User: What surface does this nanobody cover on its target, the THUMP domain of a probable tRNA sulfurtransferase from Macrococcus caseolyticus?

Target: EEIMKRISKVFGVHSVSPVVKVEKNIDQIKSSAVKLARDIDAPGVTFKVDAKRSDKGFPYDTFALQQELGGEILSNIEHLTVDVKNPDYKLLVEIRSDAAYLYSRV

Starting nanobody: QVQLVETGGGLVQPGGSLRLSCTASGFTLSDYQMRWVRQAPGKGLEWLSGIRAKTGSTTYADSVKGRFTISRDNAKNTLYLQMNSLQPDDTAVYFCAAILFYLDYSIGYWHQILYWGQGTQVTVSS

Co-folded model of the target and the binder:
């Protein structure tokens, strides 16, 4: 809501969600991504998924992750649209040796 | 080619009702996410309602929930907005929009195409 954005600016707080830690399983990563996306799903809001992976053994590369998660989100949201250059929110997924980490930021 | 045409606007008294129609040509309406949006004089665009392509599920802005109903008739390739209990602040140009999400291989990510109608004027005045 607009009030939360104003409060964040006043206190110097960036709009970053709590980090969600899940197993390195594509279905759990997708489920977590959809849940994060629903928290920002409002008319006129744009997003993009950005991925990193330090675990090169994970079967999805960065492009595949972004495409799979973006598609899953778009199939499960009401309002969000995509802006590749200047999204209102980035949904971030990082694949590490121990787990996958997801969060959103402005 | 692709065209959306809104009809059904007009002058109505406060408390009255109107049904807007949005007829699609050049594509199958039920394959797209469809939305109703309005623009009041001197104001920005306001999203009102949407219907998902796959599920057909509907959503509404709080400002119109309970008064407006979105629906579609696949045989006529037409989207509807039933508007009840109209008030002067519902005065606006009403647009329908169709949105298609697709994987754009040239950028390696999802993108959308958005089609708009020309709009139909609704005026609520005594």
């Amino acid at each position: 809501e607009e009030i939360m954005k104003r409060i964040s600016k006043v206190f110097g707080v960036h709009s970053v969600s709590p980090v969600v830690k899940v197993e390195k399983n594509i279905d759990q990563i997708k489920s977590s991504a959809v849940k994060l996306a629903r928290d920002i799903d409002a008319p006129g809001v744009t997003f993009k998924v950005d991925a990193k992976r330090s675990d090169k053994g994970f079967p999805y590369d960065t492009f595949a992750l972004q495409q799979e998660l973006g598609g899953e989100i778009l199939s499960n949201i009401e309002h969000l649209t995509v802006d590749v250059k200047n999204p209102d929110y980035k949904l971030l997924v990082e694949i590490r040796s121990d787990a996958a980490y997801l969060y959103s930021r402005v | 080619q692709v065209q959306l045409v809104e009809t059904g606007g007009g002058l109505v008294q406060p408390g009255g009702s109107l049904r807007l129609s949005c007829t699609a040509s050049g594509f199958t309406l039920s394959d797209y996410q469809m939305r109703w949006v309005r623009q009041a004089p001197g104001k920005g665009l306001e999203w009102l309602s949407g219907i998902r392509a796959k599920t057909g599920s509907t959503t509404y802005a709080d400002s119109v929930k309970g008064r407006f109903t979105i629906s579609r008739d696949n045989a006529k390739n037409t989207l509807y907005l039933q508007m009840n209990s109209l008030q002067p602040d519902d005065t606006a140009v009403y647009f329908c929009a169709a949105i298609l999400f697709y994987l754009d291989y040239s950028i390696g990510y999802w993108h959308q195409i958005l089609y708009w109608g020309q709009g139909t004027q609704v005026t609520v005045s005594s």

Advisor: It covers a helical face around target Q67, G70, G71 and L74, the following loop from I77 to V84, and a neighbouring strand around K48 and V49. Numbering runs sequentially along each chain, with no antibody scheme. The structures are computed, and every effect comes from comparing predicted interfaces rather than from measurement. Each trial is judged against the parent sequence, meaning the best design so far.

User: What does W110->Y do in the binder's CDR3?

Advisor: W110 lies against target G70, G71 and L74 and hydrogen bonds to the backbone of Q67. With tyrosine the design ranks far worse, and the binder cannot be placed reliably. Glycines leave a helix surface open to a broad, flat ring, and tyrosine probably covers that patch less well than tryptophan.

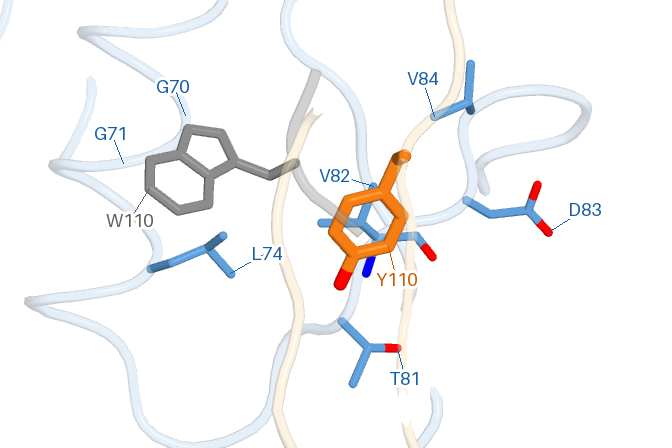
W110->Y is overlaid on the parent's pose, with the old side chain gray, the new one orange, and target residues including G70, G71 and L74 blue. In every panel, a dashed line is a polar contact in that particular model; some don't hold up in repeat predictions, and the text doesn't count them.

User: And W110->F?

Advisor: This replaces the same ring over the target's glycines, and it too ranks far worse, with no dependable binding pose. Phenylalanine is smaller and lacks tryptophan's ring NH, so aromatic character alone seems insufficient.

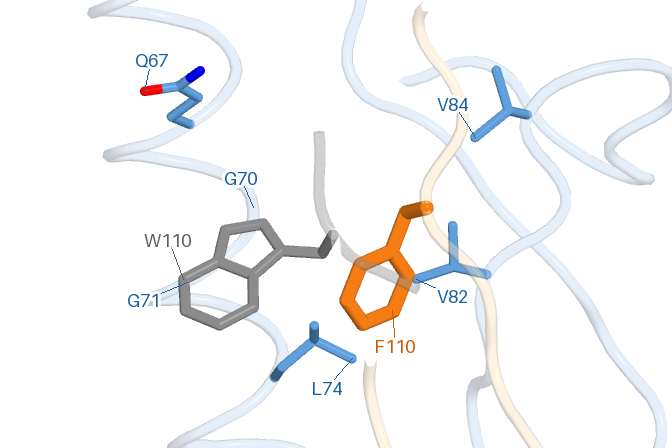
W110->F is shown on the parent's pose beside target Q67, G70, G71 and L74.

User: How about W110->R?

Advisor: Here the ring on the target helix gives way to a flexible, charged chain. The variant ranks far worse, and its placement is uncertain. Arginine can donate hydrogen bonds, but presumably cannot supply the wide nonpolar face that suits target G70, G71 and L74. Binder W110 stays.

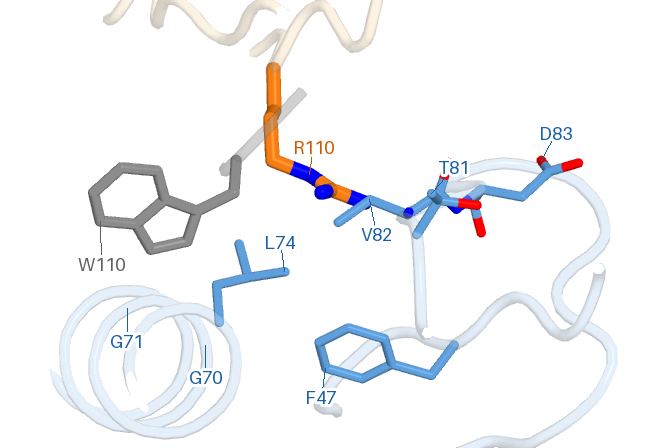
W110->R is laid onto the parent's pose near target G70, G71 and L74.

User: What happens with R35->Y in CDR1?

Advisor: Binder R35 hydrogen bonds to the backbone of target H79. Tyrosine ranks far worse, leaving no trustworthy contacts to inspect. A rigid ring may be unable to reach the backbone oxygen as arginine's long, flexible side chain does.

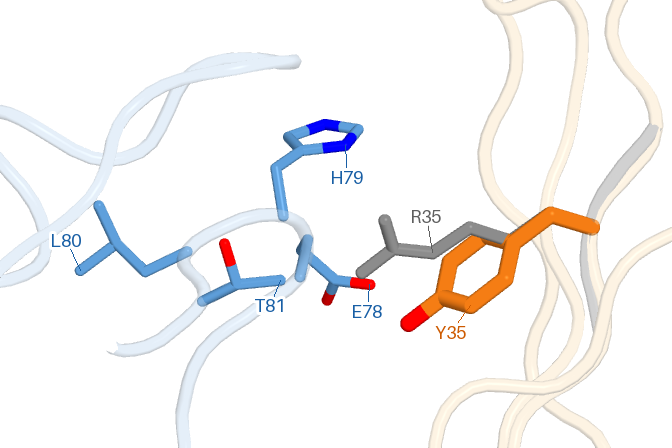
R35->Y appears on the parent's pose with target E78, H79, L80 and T81.

User: What about Y109->I in CDR3?

Advisor: Y109 nestles among target K48, V49, Q66, V82 and V84, with a hydrogen bond to the V49 backbone. The mutation ranks far worse and yields no convincing pose. Isoleucine is shorter and has no hydroxyl, so it probably cannot span strand, helix and loop together.

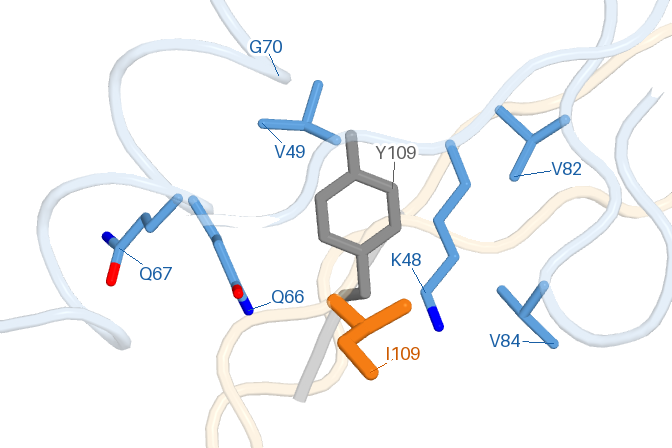
Y109->I is shown among target K48, V49, Q66, V82 and V84.

User: And its neighbour, G108->P?

Advisor: The backbone of binder G108 hydrogen bonds to target Q67. Proline ranks far worse, with the binder's position unresolved. It removes the backbone NH and restricts the turn, either of which could disturb this part of CDR3.

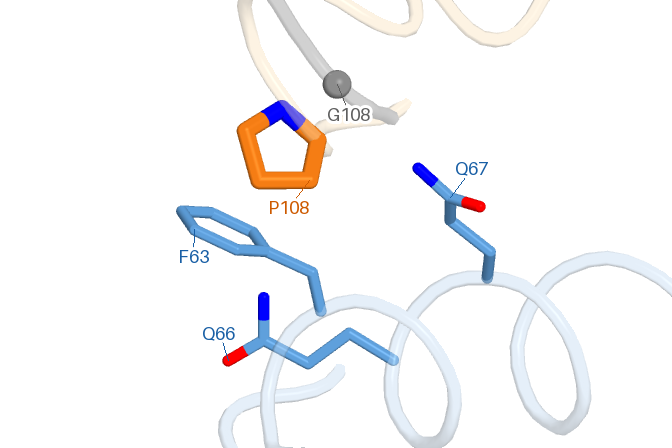
G108->P is overlaid on the parent's pose near target F63, Q66 and Q67.

User: How does T59->R in CDR2 fare?

Advisor: T59 rests against target E78. Although arginine offers an opposite charge, the design ranks far worse and has no reliable pose. It may be too bulky here, or sit poorly near binder R52, which already pairs with that glutamate.

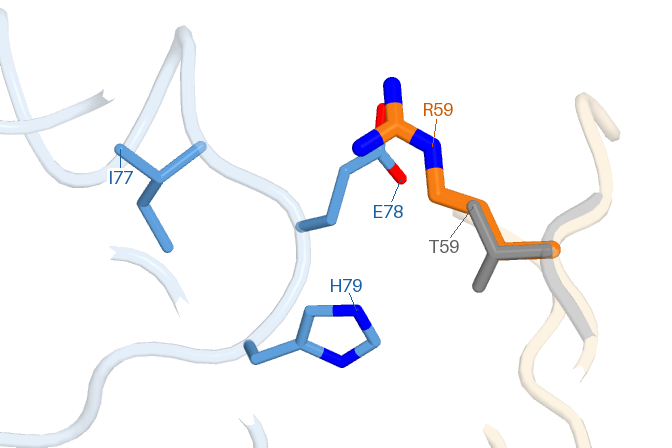
T59->R is placed on the parent's pose beside target I77, E78 and H79.

User: What does I107->Y do?

Advisor: I107, in CDR3, only grazes target V84. The tyrosine variant ranks far worse and cannot be positioned with confidence. So slight a contact does not explain the drop, though a large ring might upset the loop's shape.

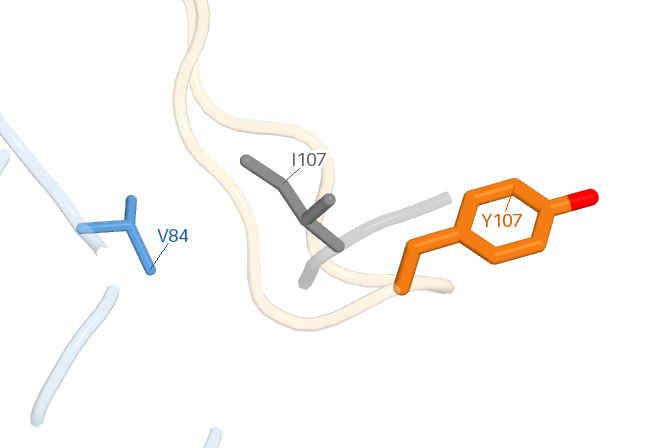
I107->Y is drawn on the parent's pose with target V84.

User: And Q33->Y in CDR1?

Advisor: Q33 sits just within reach of target I77 and E78. This trial also ranks far worse, without a credible pose. A lightly touching position need not have spare room, and the ring may crowd the target loop or nearby binder residues.

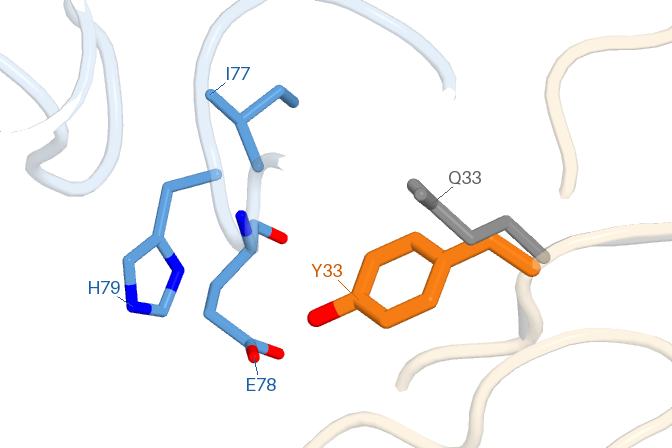
Q33->Y is superimposed on the parent's pose near target I77, E78 and H79.

User: What about R52->M in CDR2?

Advisor: R52 lies along target N76 and I77, hydrogen bonds to their backbones, and forms a salt bridge with E78. Methionine ranks about the same, so the parent sequence is unchanged. The new side chain leans on target S75, suggesting that nonpolar packing can make up for the lost polar contacts.

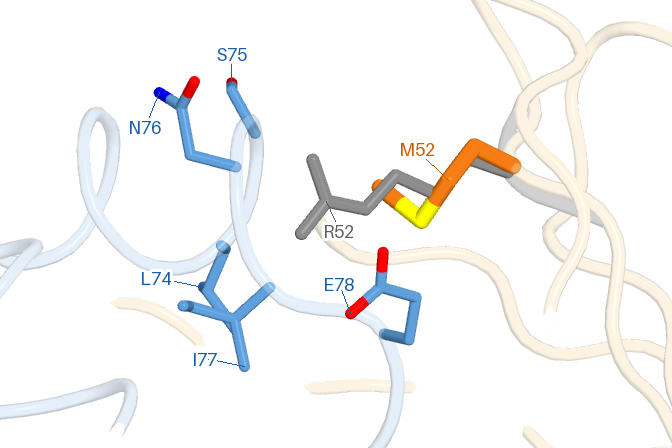
R52->M is shown with the old binder laid onto the new pose, beside target L74 through E78.

User: And R52->Q?

Advisor: This removes the same arginine from target N76, I77 and E78. Glutamine ranks far worse, and no clear pose emerges. Losing the charge cannot be the whole reason, since methionine is tolerated. Perhaps glutamine offers neither arginine's reach nor methionine's greasy surface.

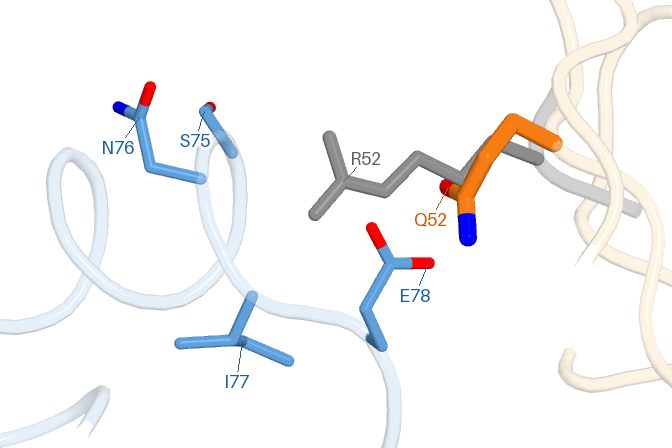
R52->Q is set on the parent's pose near target S75, N76, I77 and E78.

User: What happens with L103->F in CDR3?

Advisor: L103 touches target Q67. Phenylalanine ranks better, and this variant becomes the parent sequence. The ring keeps the Q67 contact and reaches target F63, which binder Y105 now meets too. Binder R52 shifts a hydrogen bond from the backbone of target N76 to that of S75, binder T59 gains one to target E78, and binder G108 loses its bond to target Q67. Broader coverage of the helix plausibly helps, though several contacts move at once.

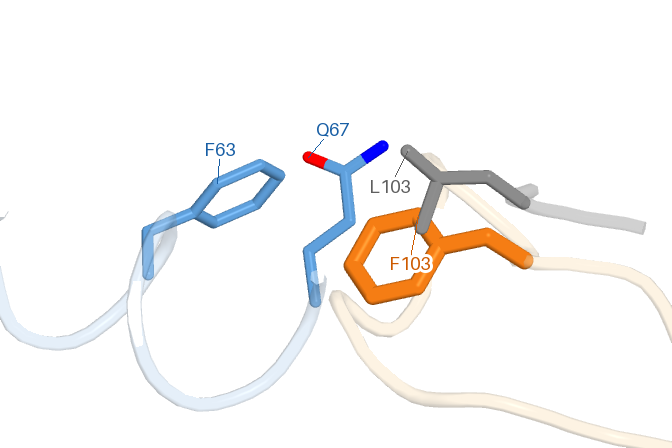
L103->F is shown with target F63 and Q67.

User: With F103 in place, what does R52->E do?

Advisor: R52 now bonds to the backbones of target S75 and I77, rests on N76 and pairs with E78. Glutamate ranks worse and is not kept. It merely brushes target I77, and binder T59 loses its hydrogen bond to target E78. Like glutamine, it may be too short and polar, and it could also repel E78. Their parents differ, so the two penalties cannot be compared directly.

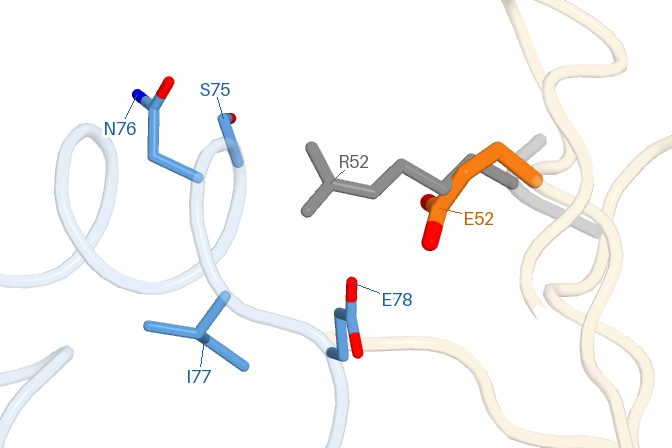
R52->E appears beside target S75, N76, I77 and E78.

User: How about I107->T?

Advisor: Binder I107 still makes only glancing contact with target V84. With threonine the design ranks better, so the parent sequence now carries L103->F/I107->T. T107 itself hardly reaches target F63. Elsewhere, binder R35 gains packing against target H79, binder F101 meets target V82, and the binder's G108 backbone bonds to target Q66, while binder F103 and Y105 leave target F63. The benefit looks indirect: a small polar residue may let CDR3 settle in a way that bulkier isoleucine and tyrosine do not.

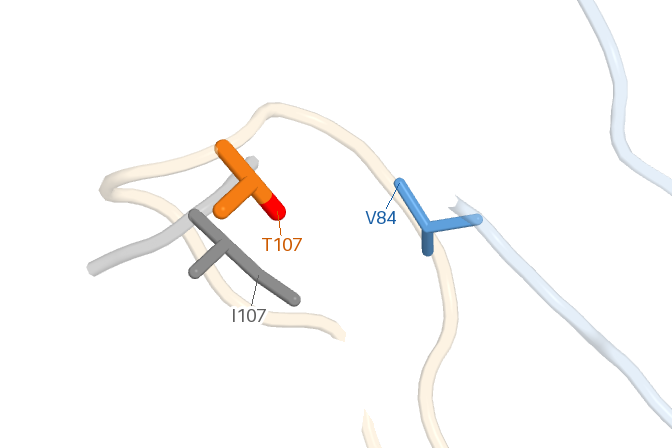
I107->T is shown with target V84.

User: What does R35->N do on this parent?

Advisor: Binder R35 both lies against target H79 and bonds to its backbone. Asparagine ranks far worse, leaving the pose in doubt. It is probably too short to bridge the gap. Together with the tyrosine result, this suggests that a hydrogen bond donor here needs arginine's length and flexibility, and perhaps its charge.

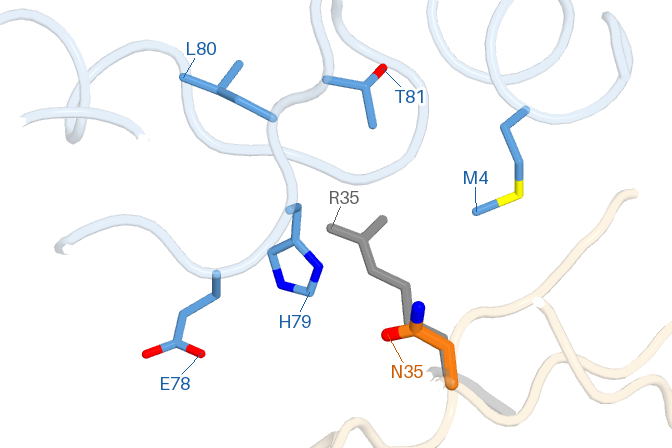
R35->N is overlaid on the parent's pose near target E78, H79, L80 and T81.

User: And Y109->P?

Advisor: In the current parent sequence, Y109 contacts target K48, Q66 and V84 and hydrogen bonds to D50. The proline variant ranks far worse, with no dependable placement. Like isoleucine it lacks the ring and hydroxyl, which likely costs the link to the target strand, and it may also distort CDR3.

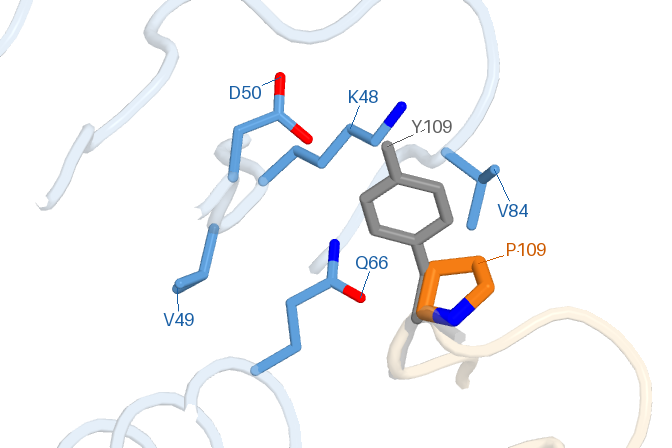
Y109->P is shown among target K48, V49, D50, Q66 and V84.

User: What about F101->Y in CDR3?

Advisor: F101 sits on target L74, T81 and V82. Tyrosine ranks worse, so phenylalanine stays. The new ring keeps those contacts and even adds a hydrogen bond to the backbone of target L80, so the contacts alone do not explain the result. Burying a hydroxyl in this largely nonpolar patch may cost more than the bond returns.

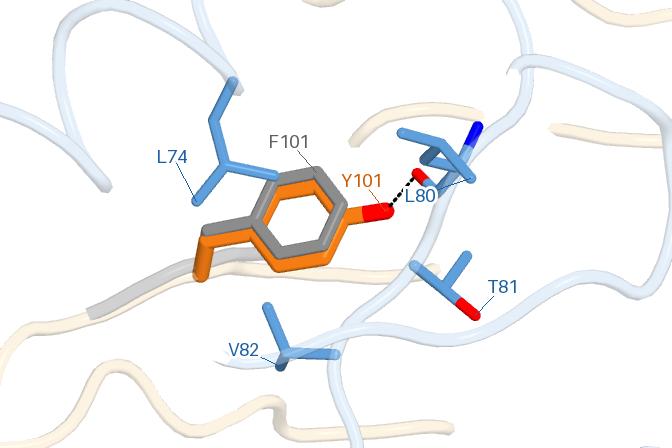
F101->Y appears with target L74, L80, T81 and V82.

User: What does F103->L do, now that T107 is present?

Advisor: Binder F103 rests on target Q67 in this parent. Restoring leucine ranks far worse. Leucine still touches Q67, but binder Y105 loses its packing and hydrogen bond there, and binder G108 loses its bond to target Q66. A new bond from binder R35 to the target's L80 backbone does not compensate. The phenyl ring therefore seems to help by organizing CDR3 against the helix, even without touching target F63.

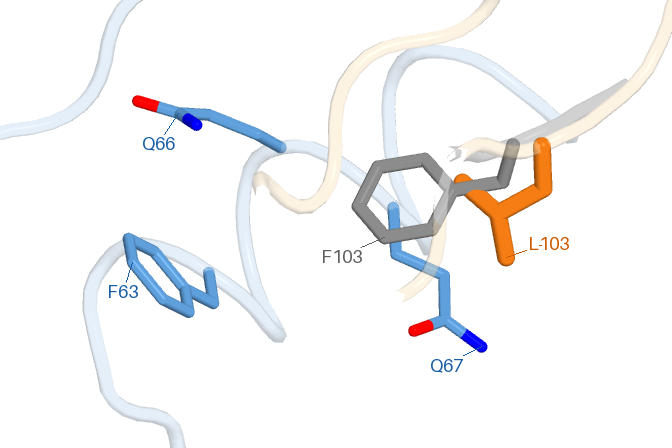
F103->L is shown beside target F63, Q66 and Q67.

User: Which design comes out best overall?

Advisor: The one carrying L103->F/I107->T. It ranks far better than the start, and its interface is predicted with moderate confidence.

Final nanobody: QVQLVETGGGLVQPGGSLRLSCTASGFTLSDYQMRWVRQAPGKGLEWLSGIRAKTGSTTYADSVKGRFTISRDNAKNTLYLQMNSLQPDDTAVYFCAAILFYFDYSTGYWHQILYWGQGTQVTVSS

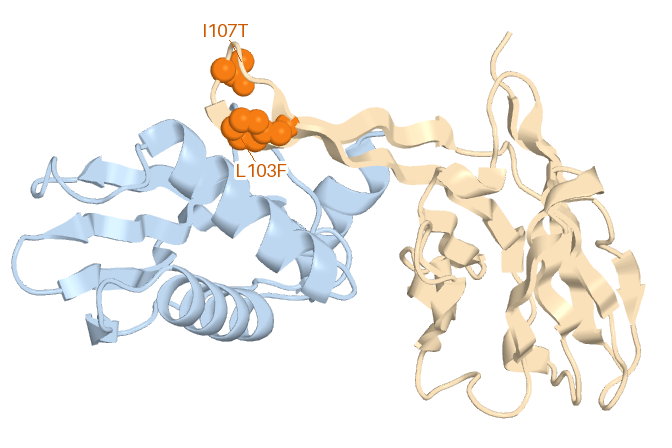
The whole final complex shows the target in pale blue and the binder in pale orange, with the side chains of L103->F/I107->T as orange spheres.

User: So what does this target want from a binder?

Advisor: The predictions favor an aromatic CDR3 with each ring matched to its patch. Binder W110 covers the target helix at G70, G71 and L74, and binder Y109 reaches the target strand with its ring and hydroxyl. Phenylalanine suits binder position 101, over target L74 and V82, and position 103, beside target Q67. Within that same CDR3, small polar T107 and flexible G108 are preferred.

Along the target loop, the predictions favor a long arginine at binder position 35, reaching the backbone of target H79. Binder position 52 accepts arginine or methionine, but fares worse with glutamine or glutamate.

The changes to avoid are tyrosine at binder positions 33, 35, 101 and 107, asparagine at 35, arginine at 59, proline at 108 or 109, and shrinking or removing the rings at 103, 109 and 110. An extra hydrogen bond or an opposite charge does not by itself improve predicted binding, and a residue that scarcely meets the target can still matter, probably through the shape of its loop.